# Reading the interface between a minibinder and a mobilization protein

## The starting design

The target is a mobilization protein from Roseobacteraceae, or possibly one domain of it.

Target sequence: MEKRTEDVKFKVTASEKEIIERKAEKARYNTRAAYLRDSALLGAPVHLTDIALSIGQLSLLCNELLCEADESDPCNRPLSGSEAKKAVKKIMLTCDAVRHELQEITSCARI

Starting binder sequence: SSLEEILEIIDEIVPNPDVRMFVALPFAMEIGSEEEREEYLREVREYIPNIKNPVVRSRFEVLTRVFEEMASQ

In silico complex, binder last:
């Protein structure tokens, strides 16, 4: 039931192969296949999964601040200084969380 | 570097170029070297005039300025 019996194959350039091998080594994977399989199933680079999720959440917040206000939207207006300070504080808290995750991964996984 | 790896993730998962430029700023400020920080702030300031939507440009500028002020405290 959990045996791996199927193959997935694809071609890469020489430079792509070198990049994949370097990332797999940094993540302490024994093989390219194991690294790629885990990364593909998670939908993000496995060694940076928590960081990628946090950056995605930050990106959504920033997108609301920068792109939600298209010209036809009645909320399309400049931010007040108070609104900007509040948004930056939230952004900084998220960045601190990512920095913490990166430091932890660096000490364990040598990324 | 750690900053380079974060920039790579941002390039991979953030589709909007304005958001991509802005999202990287706090990481450059917090984990970049002094040289990396100064270089990225220069890039941001050169980028802002190219933003077509004037409200987005205004918001980007105000947020960047406030972030710089708060990060320097």
């Amino acid at each position: 039931m959990e045996k791996r019996t199927e193959d997935v194959k694809f071609k890469v350039t020489a430079s792509e192969k070198e990049i994949i091998e370097r990332k797999a080594e940094k993540a302490r994977y024994n093989t390219r296949a194991a690294y790629l399989r885990d990364s593909a199933l998670l939908g993000a680079p496995v060694h940076l999964t928590d960081i990628a999720l946090s950056i995605g959440q930050l990106s959504l917040l920033c997108n609301e601040l920068l792109c939600e206000a298209d010209e036809s939207d009645p909320c399309n207006r400049p931010l007040s200084g108070s609104e900007a300070k509040k948004a930056v504080k939230k952004i900084m808290l998220t960045c601190d969380a990512v920095r913490h995750e990166l430091q932890e991964i660096t000490s364990c996984a040598r990324i | 570097s750690s900053l380079e790896e974060i920039l790579e993730i941002i390039d991979e998962i953030v589709p909007n170029p304005d958001v991509r430029m802005f999202v990287a700023l706090p990481f450059a400020m917090e984990i970049g070297s002094e040289e990396e920080r100064e270089e990225y702030l220069r890039e941001v300031r050169e980028y802002i005039p190219n933003i077509k939507n004037p409200v987005v440009r205004s918001r980007f500028e105000v947020l960047t300025r406030v972030f710089e002020e708060m990060a320097s405290q």

The 73-residue binder meets a largely helical surface with three of its own helices. Helix 1 lies against target L48, A52, I55 and L102. Helix 2 crosses the middle of the site, from target C62 to C95 and R99. Helix 4 covers target L66, the loop from C75 to L79, and A84 through M92. Every structure and binding outcome described here comes from computation, and none has been measured.

The starting design is the first running best, and each new design is made from the running best and compared with it.

## Design 1: I13A and R59V

Binder I13, in helix 1, rests on target I55. Binder R59, in helix 4, hydrogen-bonds to the backbone of target L65, C75 and R77 and lies against L79. The predicted consequence for complex formation is a loss, and the starting design stays.

The variant cannot be placed reliably on the target. Alanine offers less hydrophobic surface and valine has no side-chain hydrogen-bond donors, so either mutation could be responsible.

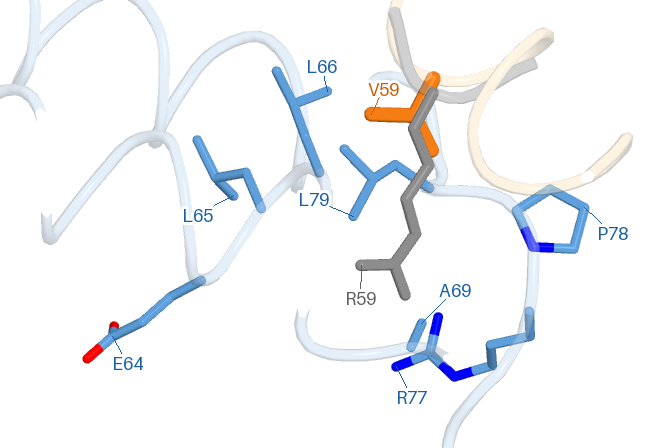
R59V overlaid on the earlier pose near target L65, R77 and L79, with the old side chain gray, the new one orange and target residues blue. Each close-up shows one of several predicted models, with close polar atoms joined by dashes; the text goes by what most predictions agree on, which may be fewer bonds.

## Design 2: V23I

Binder V23, in helix 2, touches target C62. As a result of the mutation, predicted affinity rises, and V23I enters the running best.

Isoleucine contacts target L58 and S59 instead. Its extra carbon probably fills the space between the helices better, outweighing the loss of binder E8's salt bridge to target K23 and binder F22's contact with target I91.

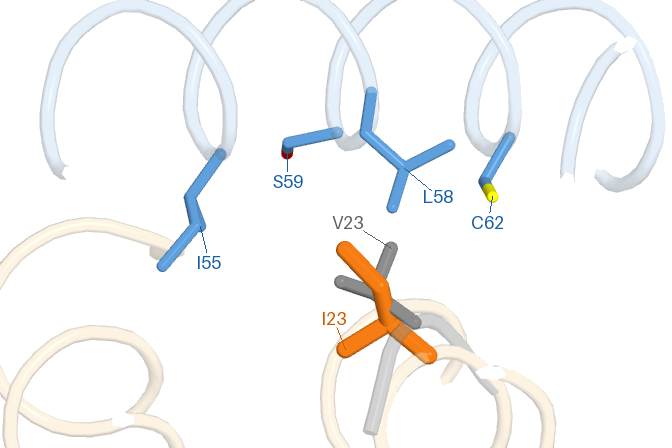
V23I among target I55, L58, S59 and C62.

## Design 3: S58V

Binder S58, in helix 4, only grazes target P78. For this variant, modeled binding deteriorates, and the mutation is dropped.

Valine makes the same marginal contact, while binder V55 and V62 lose touch with target R77 and L79. A β-branched residue may unsettle the helix here while burying almost nothing.

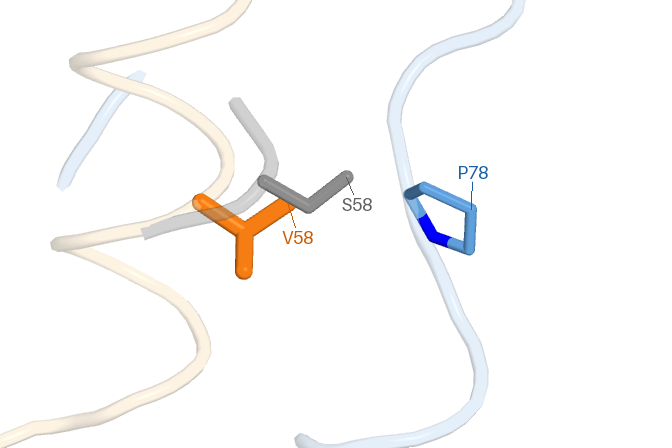
S58V beside target P78.

## Design 4: N16V

Binder N16, in the loop before helix 2, lies just within reach of target N63 and C67. The prediction classes N16V as affinity-reducing, so asparagine stays.

Valine comes no closer to the target, and binder R59 loses its hydrogen bond to target C75. Asparagine often caps the start of a helix, a role that valine could not take over.

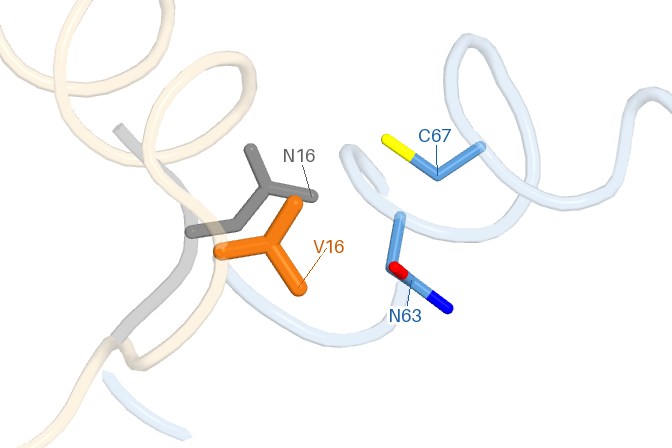
N16V near target N63 and C67.

## Design 5: F22M

Binder F22, in helix 2, sits against target C62 and L66. Modeling suggests that the binder loses affinity with this mutation, and it is set aside.

Methionine keeps only L66, and nearby binder P26 loses target I91. A flexible chain seems to fill this hydrophobic space less well than a broad, rigid ring.

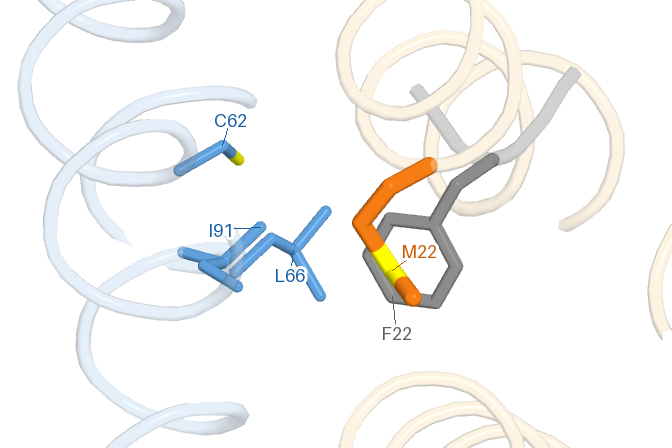
F22M with target C62, L66 and I91.

## Design 6: I10M and R59L

Binder I10, in helix 1, brushes target I55, while binder R59 holds the target backbone at L65, C75 and R77. The computed effect on complex formation is a large loss, and neither mutation is kept.

No dependable pose emerges. Like valine, leucine cannot replace arginine's hydrogen bonds. Both losses therefore point toward R59, although each involves a second mutation that could contribute.

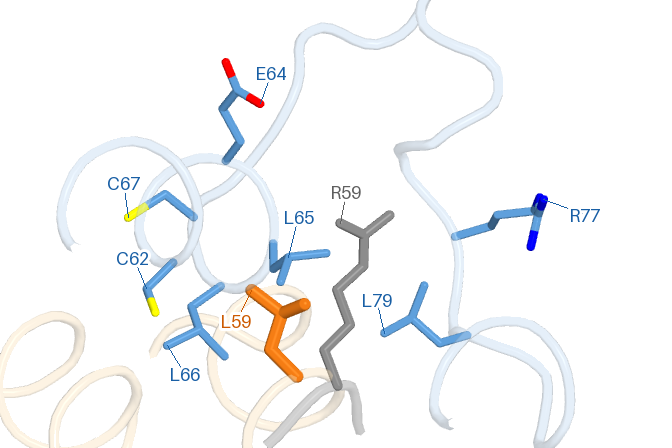
R59L superimposed on the earlier pose, near target L65, R77 and L79.

## Design 7: F67W

Binder F67, in helix 4, contacts target V88 and M92. With tryptophan in its place, predicted affinity falls sharply, so phenylalanine remains.

The model finds no convincing arrangement for the complex. The larger indole ring probably does not fit the space between the binder's helices and the target.

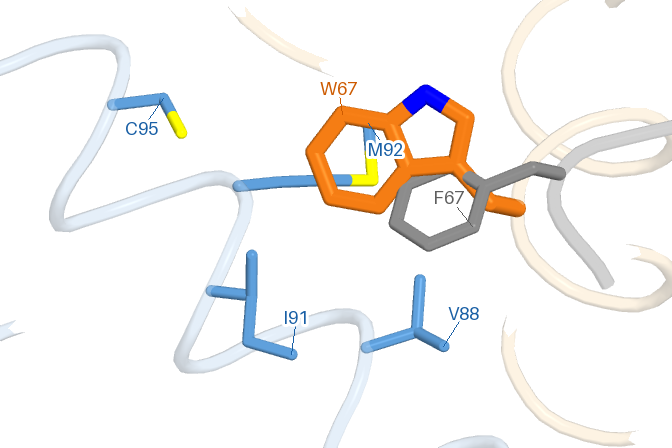
F67W facing target V88, I91, M92 and C95.

## Design 8: V56T

Binder V56, in helix 4, touches target L66 and E68. For the V56T variant, binding is expected to improve, and the mutation joins V23I in the running best.

Threonine stays against L66 and adds a hydrogen bond to its backbone. Because it has nearly the shape of valine, it can plausibly satisfy a polar backbone group at little cost in packing.

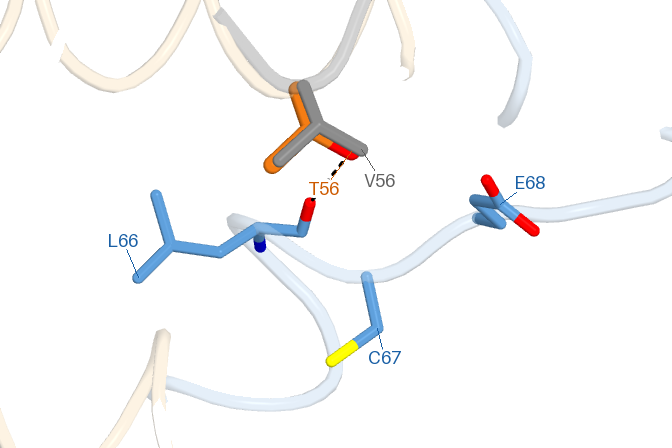
V56T beside target L66, C67 and E68.

## Design 9: E30D

Binder E30, in helix 2, lies along target M92, C95, D96 and R99, forming a salt bridge with R99 but sitting close to the like charge of D96. E30D is computed to be affinity-reducing and is discarded.

Aspartate keeps both the salt bridge and the repulsion, but fits snugly only against M92. The shorter side chain apparently gives up surface contact without relieving the charge conflict.

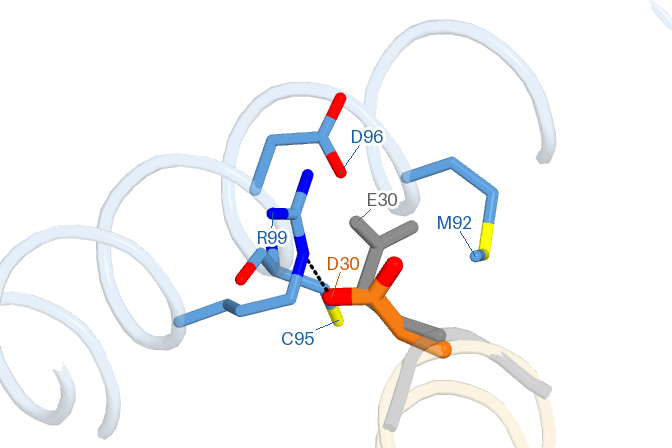
E30D with target M92, C95, D96 and R99.

## Design 10: S2V and I13W

In helix 1, binder S2 touches target L102, and binder I13 touches target A52 and I55. Modeling suggests that the pair lowers affinity, so the running best is unchanged.

V2 still meets L102, but W13 keeps only A52, and binder F27 also loses target I55. The bulky ring may disturb packing around I55, though its effect cannot be separated from that of S2V.

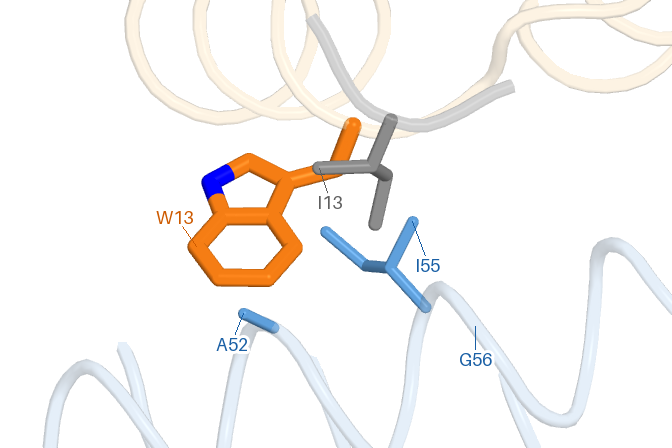
I13W near target A52, I55 and G56.

## Design 11: L63T

Binder L63, in helix 4, rests against target L79 and A84. The predicted effect on complex formation is unfavorable, and leucine is retained.

Threonine touches A84 and V88 but no longer L79. Although neighboring residues gain contacts, a smaller, more polar side chain probably suits this hydrophobic patch poorly.

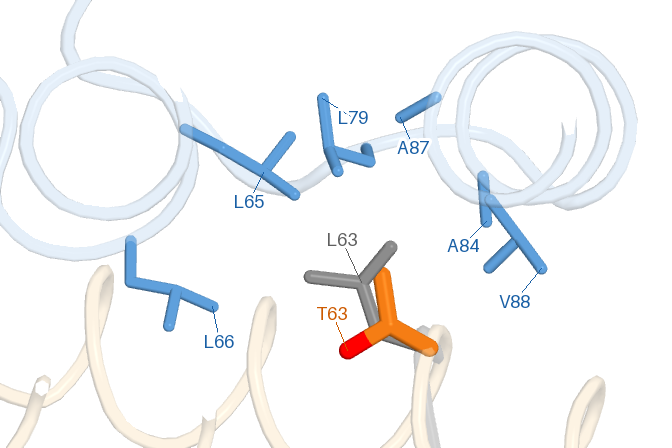
L63T among target L79, A84 and V88.

## Design 12: S2I and V62F

Binder S2 meets target L102 at one end of the site, and binder V62, in helix 4, meets target A84 at the other. As a result of these mutations, computed affinity declines, and both are dropped.

I2 adds target Q103 and F62 adds target L79, but binder F27 loses target I55 and binder E30 loses target M92 and C95. Extra bulk at the edges may shift the binder at the expense of its central contacts.

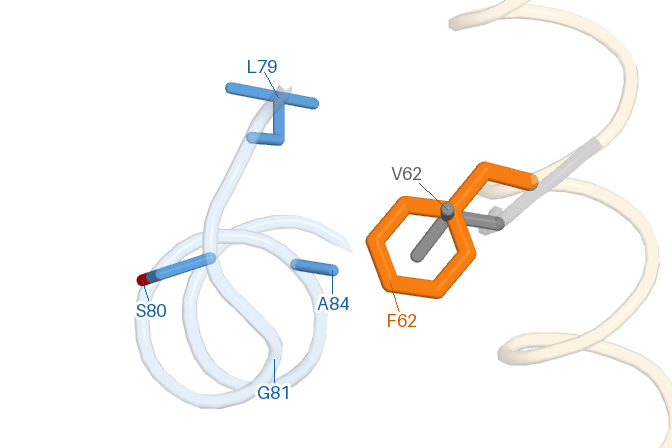
V62F beside target L79, S80, G81 and A84.

## Design 13: N53R

Binder N53, in the loop before helix 4, makes only glancing contact with target E68. For this variant, predicted binding strengthens, and N53R is carried forward with V23I and V56T.

Arginine forms a salt bridge with E68 and a hydrogen bond to the backbone of target C67. Its length and positive charge appear well matched to this acidic loop.

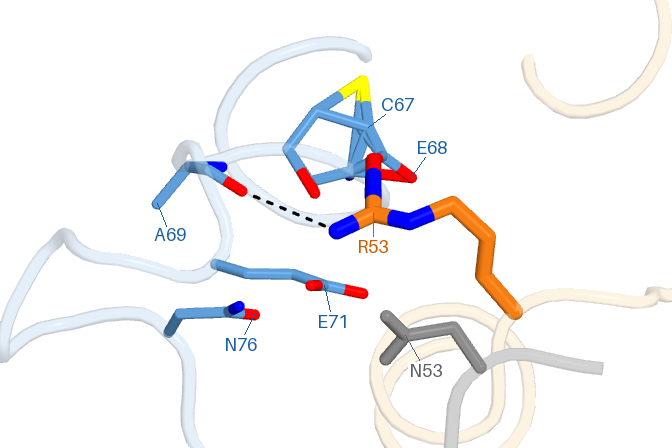
N53R with target C67, E68 and E71.

## Design 14: N16D

Binder N16 now skims target N63. The model marks N16D as affinity-reducing, and the running best stands.

Aspartate only grazes target N63 and C67, and binder V19 loses target S59. Aspartate can also cap helices, so capping alone cannot account for both losses at this position. The contacts leave the preference for asparagine largely unexplained.

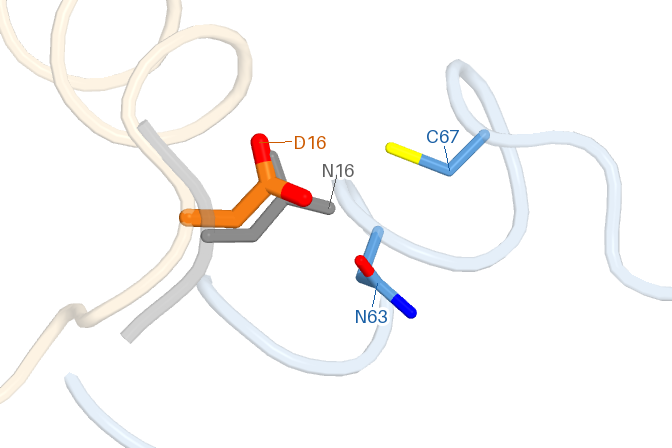
N16D near target N63 and C67.

## Design 15: I31L and L63Q

Binder I31, in helix 2, touches target R99, and binder L63 touches target L79 and A84. Modeling suggests that the binder loses much of its affinity, and neither mutation is adopted.

The complex has no well-defined pose. Glutamine would put a polar amide in the patch where threonine also fared worse, which makes L63Q a plausible cause, but I31L may share responsibility.

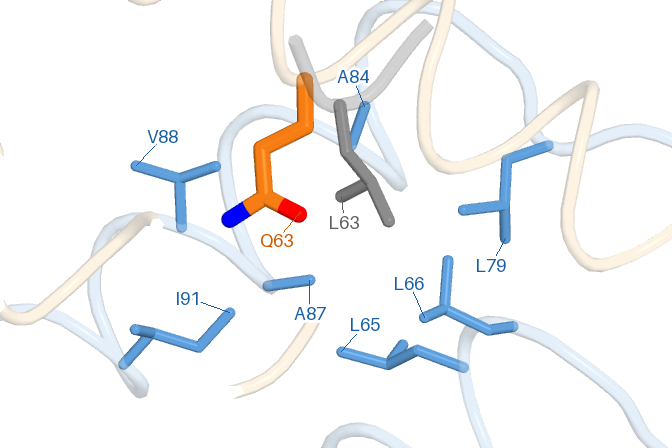
L63Q laid over the earlier pose, among target L65, L66, L79 and A84.

## Design 16: T56V

Binder T56 contacts target L66 and hydrogen-bonds to its backbone. The mutation restores the original valine, now in the presence of binder R53. The predicted consequence for complex formation is a large loss, so threonine stays.

Valine touches target L66 and C67 but cannot make the hydrogen bond, and binder I6 and V14 lose target I55 and S59. Exchanges in both directions thus support the value of the hydroxyl group.

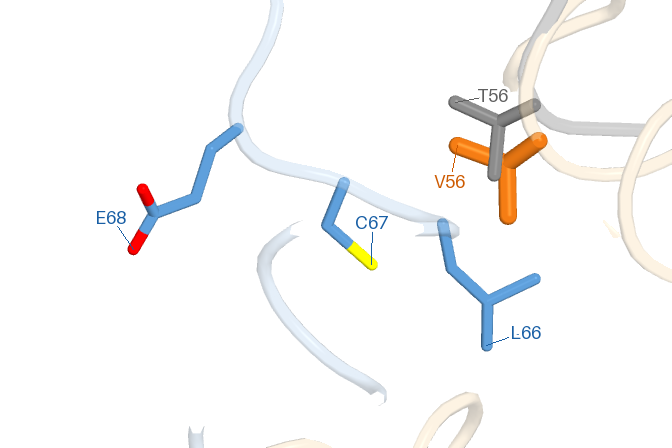
T56V beside target L66, C67 and E68.

## Design 17: E30V and I31M

Binder E30 still lies along target M92 and C95, attracted by R99 and repelled by D96, while binder I31 touches target R99. With both mutations, predicted affinity increases, and the pair enters the running best.

V30 keeps M92 and C95, M31 keeps R99, and binder M29 gains target M92. Removing the repulsion while preserving hydrophobic contact may be worth more than the lost salt bridge, although neither mutation is tested alone.

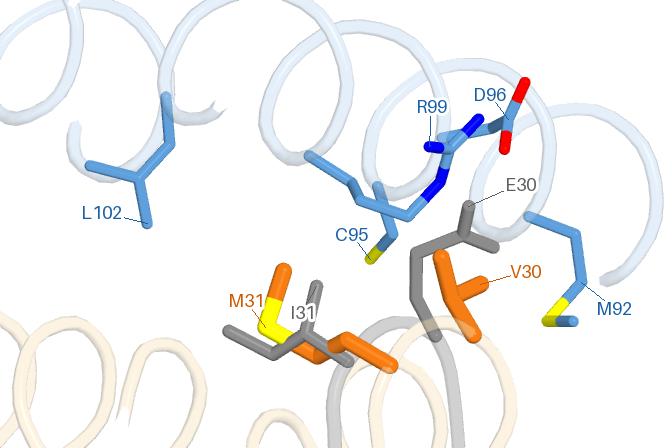
E30V and I31M with target M92, C95, D96, R99 and L102.

## The final design

The best design overall combines V23I, E30V, I31M, N53R and V56T. Its predicted binding is far better than that of the start, and its interface is modeled with confidence.

Final binder sequence: SSLEEILEIIDEIVPNPDVRMFIALPFAMVMGSEEEREEYLREVREYIPNIKRPVTRSRFEVLTRVFEEMASQ

In this complex, binder R53 pairs with target E71, while target E68 takes a hydrogen bond from binder N16. The exact pairings along the acidic loop therefore vary between models.

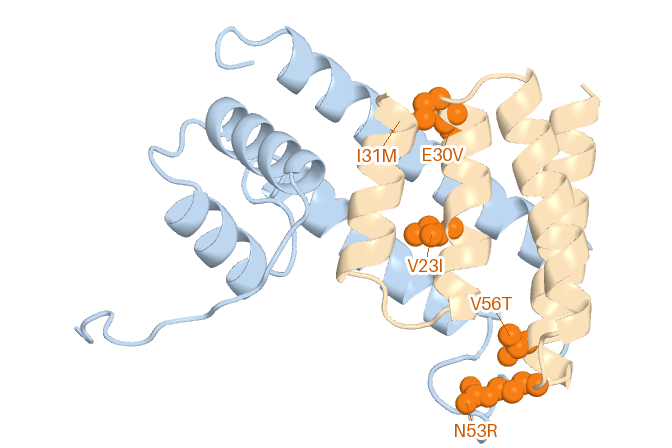
The whole final complex, with the target pale blue, the binder pale orange and side chains that differ from the start shown as orange spheres.

## What this target wants from a binder

The predictions favor a closely fitted hydrophobic center. Binder I6, I9, I13, I23 and F27 cover the surface around target I55 and L58. Phenylalanine is preferred at binder 22, against target C62 and L66, and at 67, against target V88 and M92. Leucine suits binder 63, against target L79 and A84. Beside target M92, C95 and R99, the uncharged binder pair V30 and M31 is favored.

Around the target loop that follows L66, the predictions favor polar groups with specific partners. Binder T56 and, on less direct evidence, R59 serve to hydrogen-bond to the target backbone. Binder R53 complements the acidic side chains, and asparagine is preferred at binder 16.

They disfavor tryptophan at binder 67, polar residues at 63, a shortened acid at 30 and loss of the hydroxyl at 56. Added hydrophobic bulk at the margins, as tried at binder 2, 58 and 62, brings no predicted gain.